# Mutations of a nanobody against a Flavobacteriales polysaccharide deacetylase family protein

Tryptophan is the most conspicuous residue of the site studied here, at one point occurring three times in a row. The site belongs to a polysaccharide deacetylase family protein from Flavobacteriales, and the binder was a nanobody (VHH). All structures and binding effects described below were computed, and none was measured.

Target sequence: MKGPKSRAVWPAHIPRWFHPLLQWWWPGTQWATEASQAVHLTFDDGPHPEITPWVLDQLQAHQMTATFFVLGAAAQSHSDVIKLTIAQGHAVGGHTMNHEHGWHTDTAAYVQSAKTSMGVGHDGRSLFRPPFGKITRTQCLALLPYAQIVMWDVLSGDYAVNGNRGEEIVLRRLKRHTRPGSIVVFHDNEKCGATIKKVLPEYLLWLQQKGWTSTHLEAKVSAHD

Starting nanobody: QVQLVESGGGSVQAGGSLRLSCVASGDINSNYILGWFRQAPGKEREGVAALSVGGDFTYYADSVKGRFTVSLDNAKNTVYLQMNSLKPEDTALYYCAAFDPSAFGEPDGGLLAYWGQGTQVTVSA

Predicted complex (target, then binder):
């Protein structure tokens, strides 16, 4: 259990210098890309029957694509949202079946939950993001033949908004740290919906002002390529 | 808890050498990464070199490859940075850091890092 002082919020940005060290510990994980004119927006914990379609509308209005890391249980309940997401050109990856914490889940069970969550809505792409960013090295190695494990370098902080000015703080952090090739994390779940409805429209406009778009991620390894 | 104390900084002319030392104390396991960072005035802190305590990982920034060597003396819990062929652009405050990447987490955690106080390196033309 973390003490009061260990509750420090994740840094909004993981410096690119750290990425080789993290990839050494978790082989094959992706923290950013080399894109020069694009970022990679990602949304965790969906699909949500109302919030996810709203996000899709925003992305379509700006001609952007993104990656959605879905909970398998939610995907089973909202398969029409998954079909819409794919039909509009976005990528869908797994986020375990029920948001399992890797450190608190047996390796075989974790790997099975991850694989099952990647099977809902896949079109031959094998993308996975660990809930909480928590995966053991053993779990990572076991998933590596089946998945591109996607982490991030910019965390929006949409889950931690409190008080009247929280949306401004989220937006300021995003604008400060977003760079070409950034993998950016939002959450299209019930908890974060109000925040992203206020933040995302201005952020997408700001990306366009910078001359940047968002593209979905692709798995680097495909047996059929 | 991990504590880190740097030493070995100083002034040197371009082309010279310095050796930085960082004594680590506390509970460090073989998964920890020990590394050197630097920050020049008006610039962001950047990574210089790092190694794993277990010995299976070494990293160097492109700007220092071939000139700097990081090493660990397990008996003394001391990580070294040997800096050769120093250039004026190597002038910075140098920090030792320790990271446990296995403590990493999305919403509640960060990459837990311990930092030393820094030691100044000045390279004159």
């Amino acid at each position: 259990m973390k003490g009061p002082k260990s509750r420090a919020v994740w840094p909004a940005h993981i410096p690119r210098w750290f990425h080789p060290l993290l990839q050494w510990w978790w082989p094959g994980t992706q923290w950013a890309t080399e894109a020069s004119q694009a970022v990679h927006l990602t949304f965790d914990d969906g699909p949500h029957p109302e919030i996810t379609p709203w996000v899709l509308d925003q992305l379509q209005a700006h001609q952007m694509t993104a990656t959605f890391f879905v909970l398998g249980a939610a995907a089973q309940s909202h398969s029409d949202v998954i079909k819409l997401t794919i039909a509009q050109g976005h990528a869908v990856g797994g986020h375990t079946m029920n948001h399992e914490h890797g450190w608190h889940t047996d390796t075989a069970a974790y790997v099975q939950s991850a694989k099952t969550s990647m099977g809902v809505g896949h079109d031959g792409r094998s993308l996975f993001r660990p809930p909480f960013g928590k995966i053991t090295r053993t779990q990572c190695l076991a998933l590596l033949p089946y998945a591109q494990i996607v982490m991030w370098d910019v965390l929006s902080g949409d889950y931690a908004v409190n008080g009247n000015r929280g949306e401004e703080i989220v937006l300021r952090r995003l604008k400060r740290h977003t760079r070409p090739g950034s993998i950016v994390v939002f959450h299209d779940n019930e908890k974060c919906g109000a925040t992203i409805k206020k933040v995302l429209p201005e952020y997408l406009l700001w990306l366009q002002q910078k001359g940047w778009t968002s593209t979905h991620l692709e798995a680097k390894v495909s047996a059929h390529d | 808890q991990v504590q880190l104390v740097e030493s070995g900084g100083g002034s040197v002319q371009a082309g010279g050498s310095l050796r930085l030392s960082c004594v680590a104390s506390g509970d460090i396991n073989s998964n920890y990464i020990l590394g050197w960072f630097r920050q020049a005035p008006g610039k962001e802190r950047e990574g210089v070199a790092a190694l794993s305590v277990g010995g299976d990982f070494t990293y160097y920034a492109d700007s220092v490859k071939g000139r700097f060597t990081v090493s660990l003396d397990n008996a003394k819990n001391t990580v070294y940075l040997q800096m050769n062929s120093l250039k004026p652009e190597d002038t910075a405050l140098y920090y030792c850091a320790a990271f446990d990447p296995s403590a990493f987490g999305e919403p509640d955690g960060g990459l837990l890092a311990y930092w030393g106080q820094g030691t100044q390196v000045t390279v004159s033309a």

Residues are numbered sequentially along each chain, not by an antibody scheme. Each variant was made from the best design so far and compared with it.

## Gly109Arg

Gly109, in the nanobody's third complementarity-determining loop (CDR3), was replaced by arginine. Its partners were unknown, since the starting design could not be placed reliably on the target. The variant was a poorer predicted binder and was set aside. Its placement was also uncertain, so no contact explained the loss.

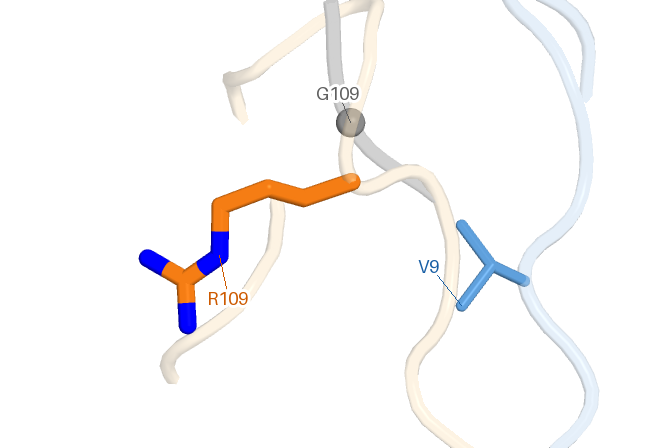
Gly109Arg near target Val9, with the old binder laid onto the new pose, the old side chain in gray, the new one in orange and the target in blue. Only one of the repeated predictions is pictured each time, with dashes for its possible hydrogen bonds; the discussion ignores those that don't recur across predictions.

## Leu111Asp

Aspartate replaced CDR3 Leu111, which likewise had no assignable partners. Predicted binding was about the same, and the starting design was retained. The aspartate only grazed target Val9 and Trp10.

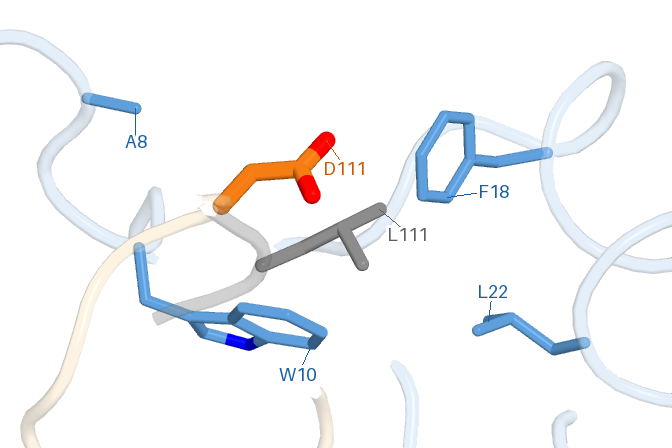
Leu111Asp with target Ala8, Trp10, Phe18 and Leu22.

## Gly110Ile

The intervening CDR3 residue, Gly110, also without defined contacts, became isoleucine. This variant came out level in the prediction and was not kept. The nanobody still lacked a reliable placement, so the result said little about what a formed interface would tolerate here.

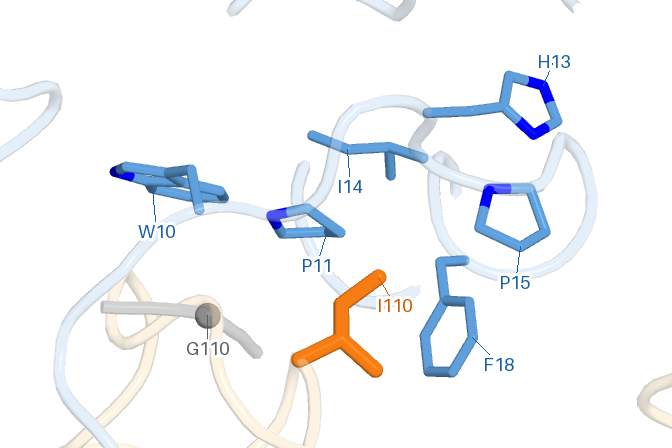
Gly110Ile with target Trp10, Pro11, Ile14 and Phe18.

## Phe104Val

Earlier in CDR3, Phe104, whose partners were equally uncertain, was changed to valine. The result was a large predicted gain, and the variant became the best design so far.

Val104 nestled against target Trp26, Trp31 and Trp152, while its backbone formed a hydrogen bond to target Lys134. A compact aliphatic side chain probably fitted among these indole rings more easily than a rigid phenyl group, letting the loop settle close enough for its backbone to bond.

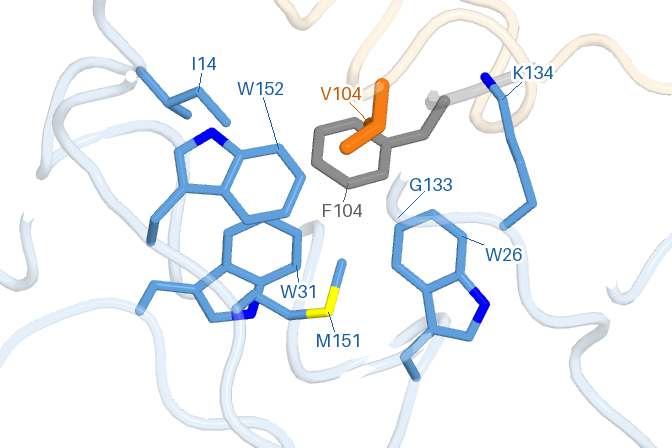
Phe104Val with target Trp26, Trp31, Lys134 and Trp152.

## Val104Leu

The new valine, lying against those tryptophans, was lengthened to leucine. The prediction hardly moved, and valine stayed. Leu104 kept the same packing and backbone bond, although binder Glu44 lost its contact with target Trp17. The tryptophan cluster thus appeared to accept either branched aliphatic residue.

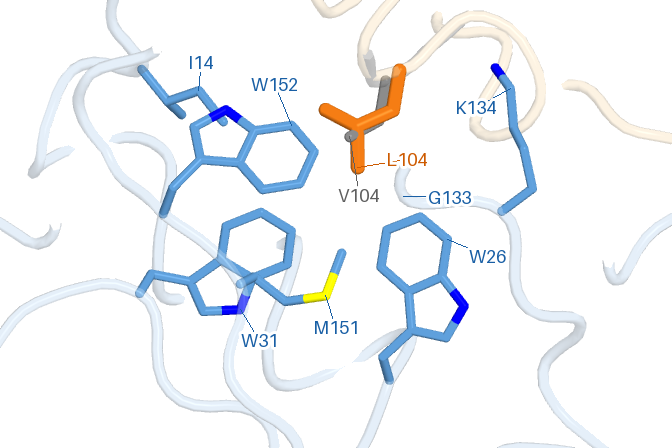
Val104Leu with target Trp26, Trp31, Lys134 and Trp152.

## Gly110Phe

Binder Gly110, now in light contact with target Trp10 and Pro11, was replaced by phenylalanine. Predicted binding was far weaker, and the mutation was discarded.

The ring lay against target Trp10, Ile14 and Phe18, but binder Glu44 parted from target Trp17, and the backbone of binder Thr58 lost its hydrogen bond to target Trp24. Making room for the ring may have shifted the nanobody, so that a plausible local contact came at the expense of distant ones.

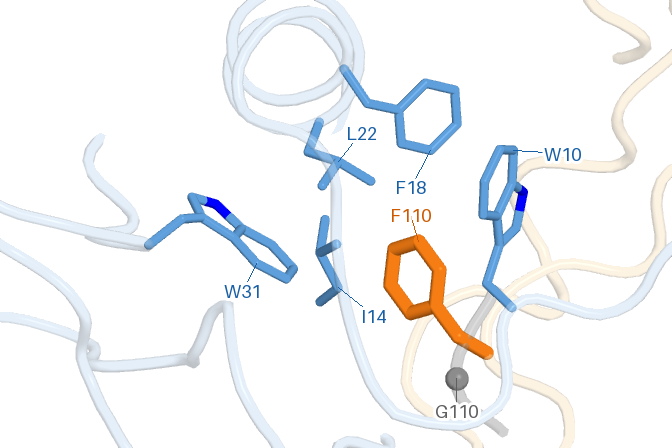
Gly110Phe with target Trp10, Ile14 and Phe18.

## Phe57Arg/Ala113Ser

In CDR2, arginine replaced Phe57, which had rested against target Trp24, Trp25 and Arg137. In CDR3, serine replaced Ala113, which had touched target Trp10. The pair came out ahead in the prediction, and both mutations were carried forward.

Arg57 still contacted target Trp24 and Arg137, despite bringing two positive charges close together. Ser113 made a backbone-to-backbone hydrogen bond with target Ala8, and binder Phe99 gained contact with target Leu22. These additions may have outweighed the repulsion, but neither mutation was tested alone, so neither could be given the credit.

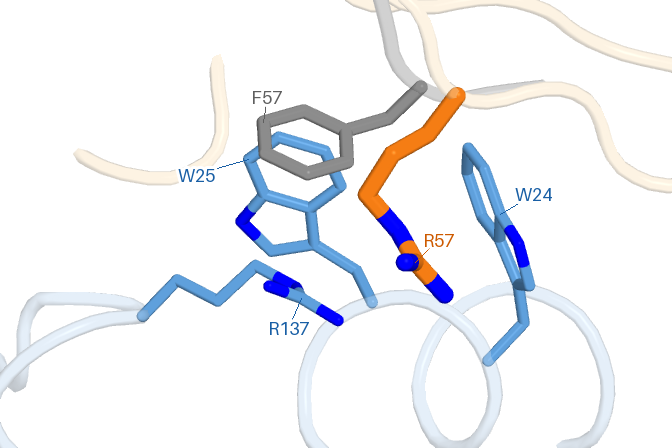
Phe57Arg with target Trp24, Trp25 and Arg137.

## Tyr59Ile/Gly109Tyr

CDR2 Tyr59, which lay against target Leu21 and Trp24, became isoleucine, while CDR3 Gly109, whose backbone was hydrogen-bonded to target Trp152, became tyrosine. This variant was expected to be a much weaker binder and was dropped.

Ile59 kept the same partners. Tyr109 reached target Phe132, Trp152, Leu155 and Tyr159, but the glycine's backbone bond disappeared, as did that between binder Thr58 and target Trp24. The earlier loss with arginine hinted that position 109 disfavors large side chains, although removal of the ring at position 59 could also have been responsible.

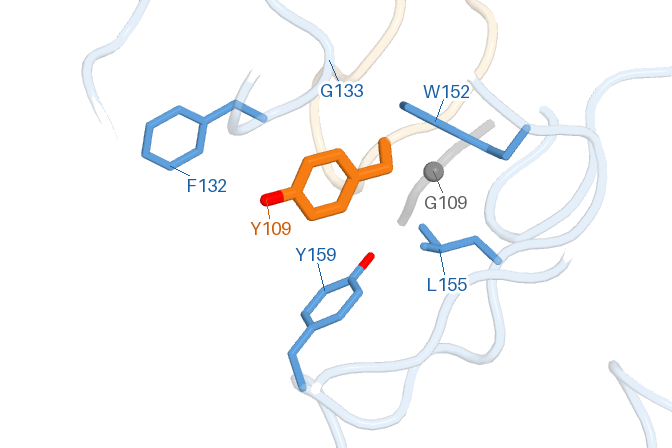
Gly109Tyr with target Phe132, Trp152, Leu155 and Tyr159.

## Pro107Leu

Leucine replaced CDR3 Pro107, which sat against target Val9. There was no appreciable predicted gain or loss, and the best design so far stood. Leu107 also met Val9, and binder Leu111 picked up target Ile14. One nonpolar residue apparently served as well as the other.

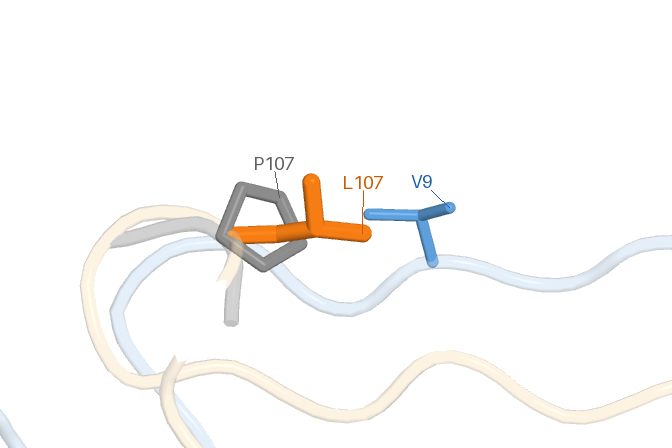
Pro107Leu with target Val9.

## Gly110Ala

Binder Gly110, which skimmed the target loop from Trp10 to Ile14, was changed to alanine. The variant came out behind in the prediction, so glycine remained.

Ala110 formed a backbone-to-backbone hydrogen bond with target Trp10 and touched target Ile14. Binder Ile33 and Tyr95 also gained contacts, with target Leu21 and Gly3 respectively. These additions did not explain the loss. Taken with the phenylalanine result, it suggested that the docked loop relied on the close approach or backbone angles that glycine allows.

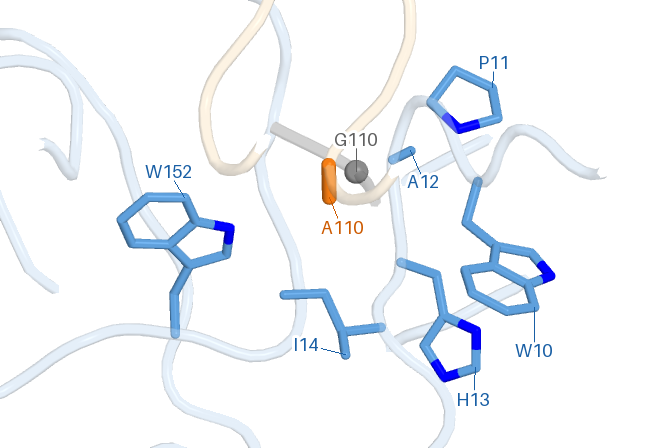
Gly110Ala with target Trp10 to Ile14 and Trp152.

## Tyr59Phe

Binder Tyr59, beside target Leu21 and Trp24, lost its hydroxyl group through mutation to phenylalanine. Predicted binding was essentially unchanged, and tyrosine was kept. Phe59 touched the same residues, implying that the ring made the contact and the hydroxyl added little.

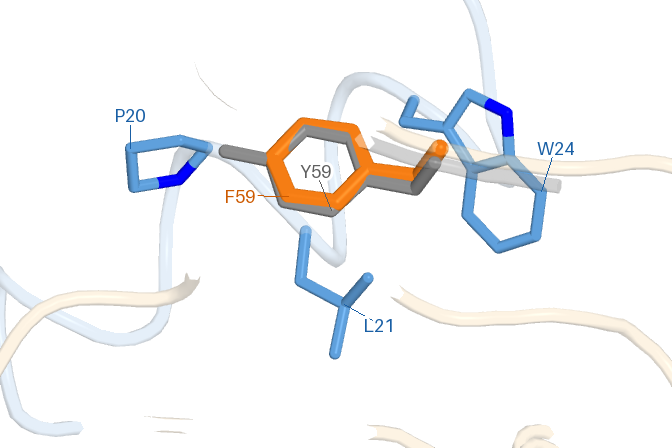
Tyr59Phe with target Pro20, Leu21 and Trp24.

## Ser113Gln

Glutamine replaced CDR3 Ser113, whose backbone paired with that of Ala8 in a target strand. The variant was a poorer predicted binder and was not adopted.

Gln113 preserved the pairing, added a side-chain hydrogen bond to the Ala8 backbone and leaned on target Ala8 and Trp10. However, Trp115 of the binder framework lost contact with Trp10. The longer side chain may have displaced an aromatic contact worth more than its own.

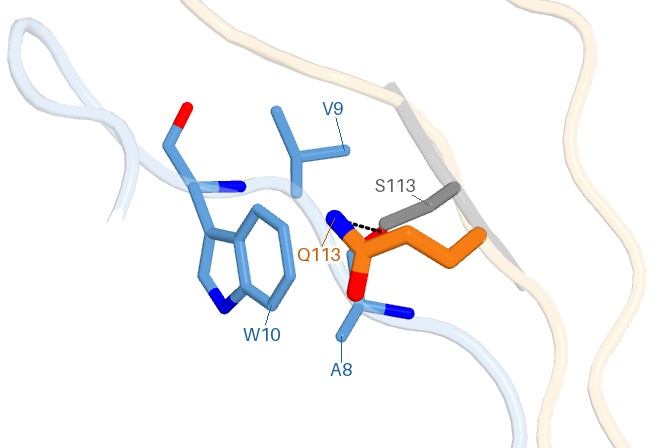
Ser113Gln with target Ala8, Val9 and Trp10.

## Pro107Asp

Binder Pro107, still against target Val9, was changed to aspartate. Predicted binding was stronger, and this variant became the best design so far.

Asp107 itself only brushed target Phe132, but its neighbor Glu106 now lay against that residue and formed a backbone-to-backbone hydrogen bond with it. In exchange, Glu106 gave up a salt bridge to target Lys134 and approached the like-charged target Asp44, and binder Val104 lost contact with target Trp31. The benefit probably came from a rearranged loop. Since leucine had made no difference, removing proline seemed insufficient, and a polar residue less inclined to stay on Val9 may have been needed.

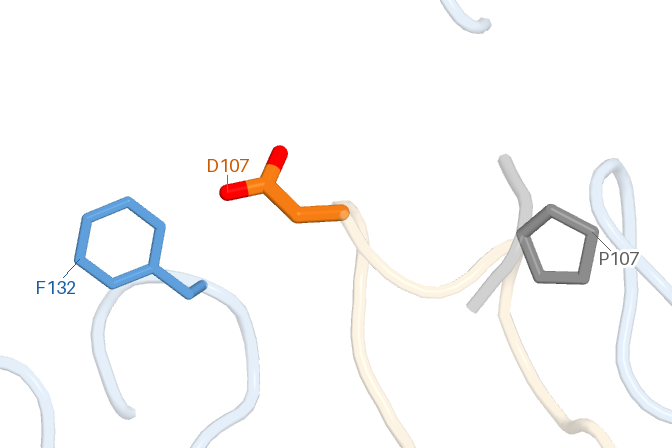
Pro107Asp with target Phe132, the old binder laid onto the new pose.

## Leu112Ile

CDR3 Leu112, which rested along target Arg7, was exchanged for isoleucine. The two designs were about level in the prediction, and leucine was retained. Ile112 touched target Val9 as well as Arg7, an addition that apparently mattered little.

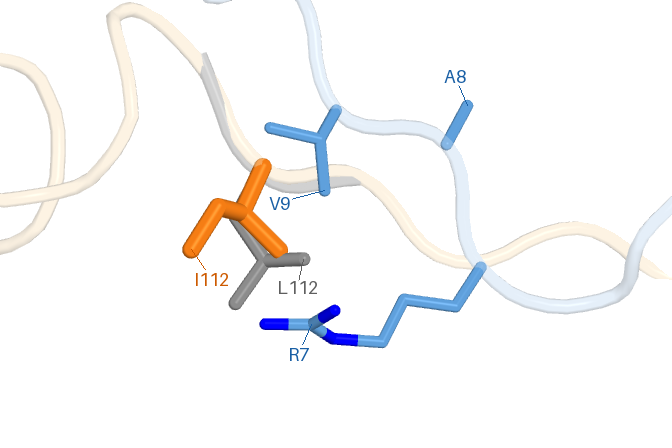
Leu112Ile with target Arg7, Ala8 and Val9.

## Leu111Ile

Isoleucine replaced CDR3 Leu111, which contacted target Trp10, Ile14 and Phe18 and paired its backbone with that of Trp10. The variant was expected to bind about as well and was not carried forward.

Ile111 kept Ile14 and Phe18 but lost Trp10. Binder Pro101 took over from binder Asn31 against target Trp103, and binder Ser113 gained target Phe18. These small exchanges may have cancelled out.

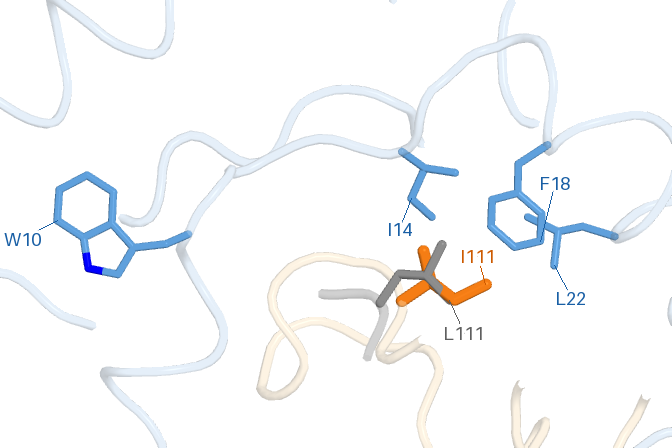
Leu111Ile with target Trp10, Ile14, Phe18 and Leu22.

## Phe57Arg/Phe104Val/Pro107Asp/Ala113Ser

The best design overall carried these four mutations. It was a far better predicted binder than the starting nanobody, and its interface was modelled with confidence.

Final sequence: QVQLVESGGGSVQAGGSLRLSCVASGDINSNYILGWFRQAPGKEREGVAALSVGGDRTYYADSVKGRFTVSLDNAKNTVYLQMNSLKPEDTALYYCAAFDPSAVGEDDGGLLSYWGQGTQVTVSA

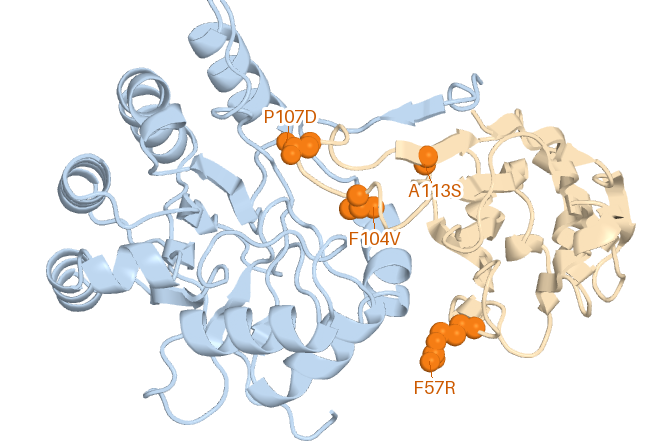
The final complex, with the target in pale blue, the binder in pale orange and the side chains that differ from the start as orange spheres.

The predictions favored a binder that covered the target's aromatic surface while leaving CDR3 free to make backbone hydrogen bonds. Binder Ile33, Phe37, Tyr59, Phe99 and Pro101 covered the largely helical target stretch from Trp17 to Trp26. The backbones of binder Leu111, Ser113 and Trp115 paired with target Trp10, Ala8 and Ser6, and binder Asp108 formed a salt bridge with target Lys134. Most of these positions were never varied, so their roles rested on the modelled contacts alone.

Among the positions tested, the predictions favored a branched aliphatic residue at 104 above all, along with aspartate at 107, glycine at 110 and a small residue at 113. Arginine at 57 was supported only together with Ser113. Tyrosine or phenylalanine served at 59, and leucine or isoleucine at 111 and 112. The predictions disfavored phenylalanine at 104, glutamine at 113, even a methyl group at 110 in the docked loop and, less certainly, bulk at 109. Against this target, extra side-chain contact was a poor guide to predicted binding, particularly when backbone hydrogen bonds were lost along the way.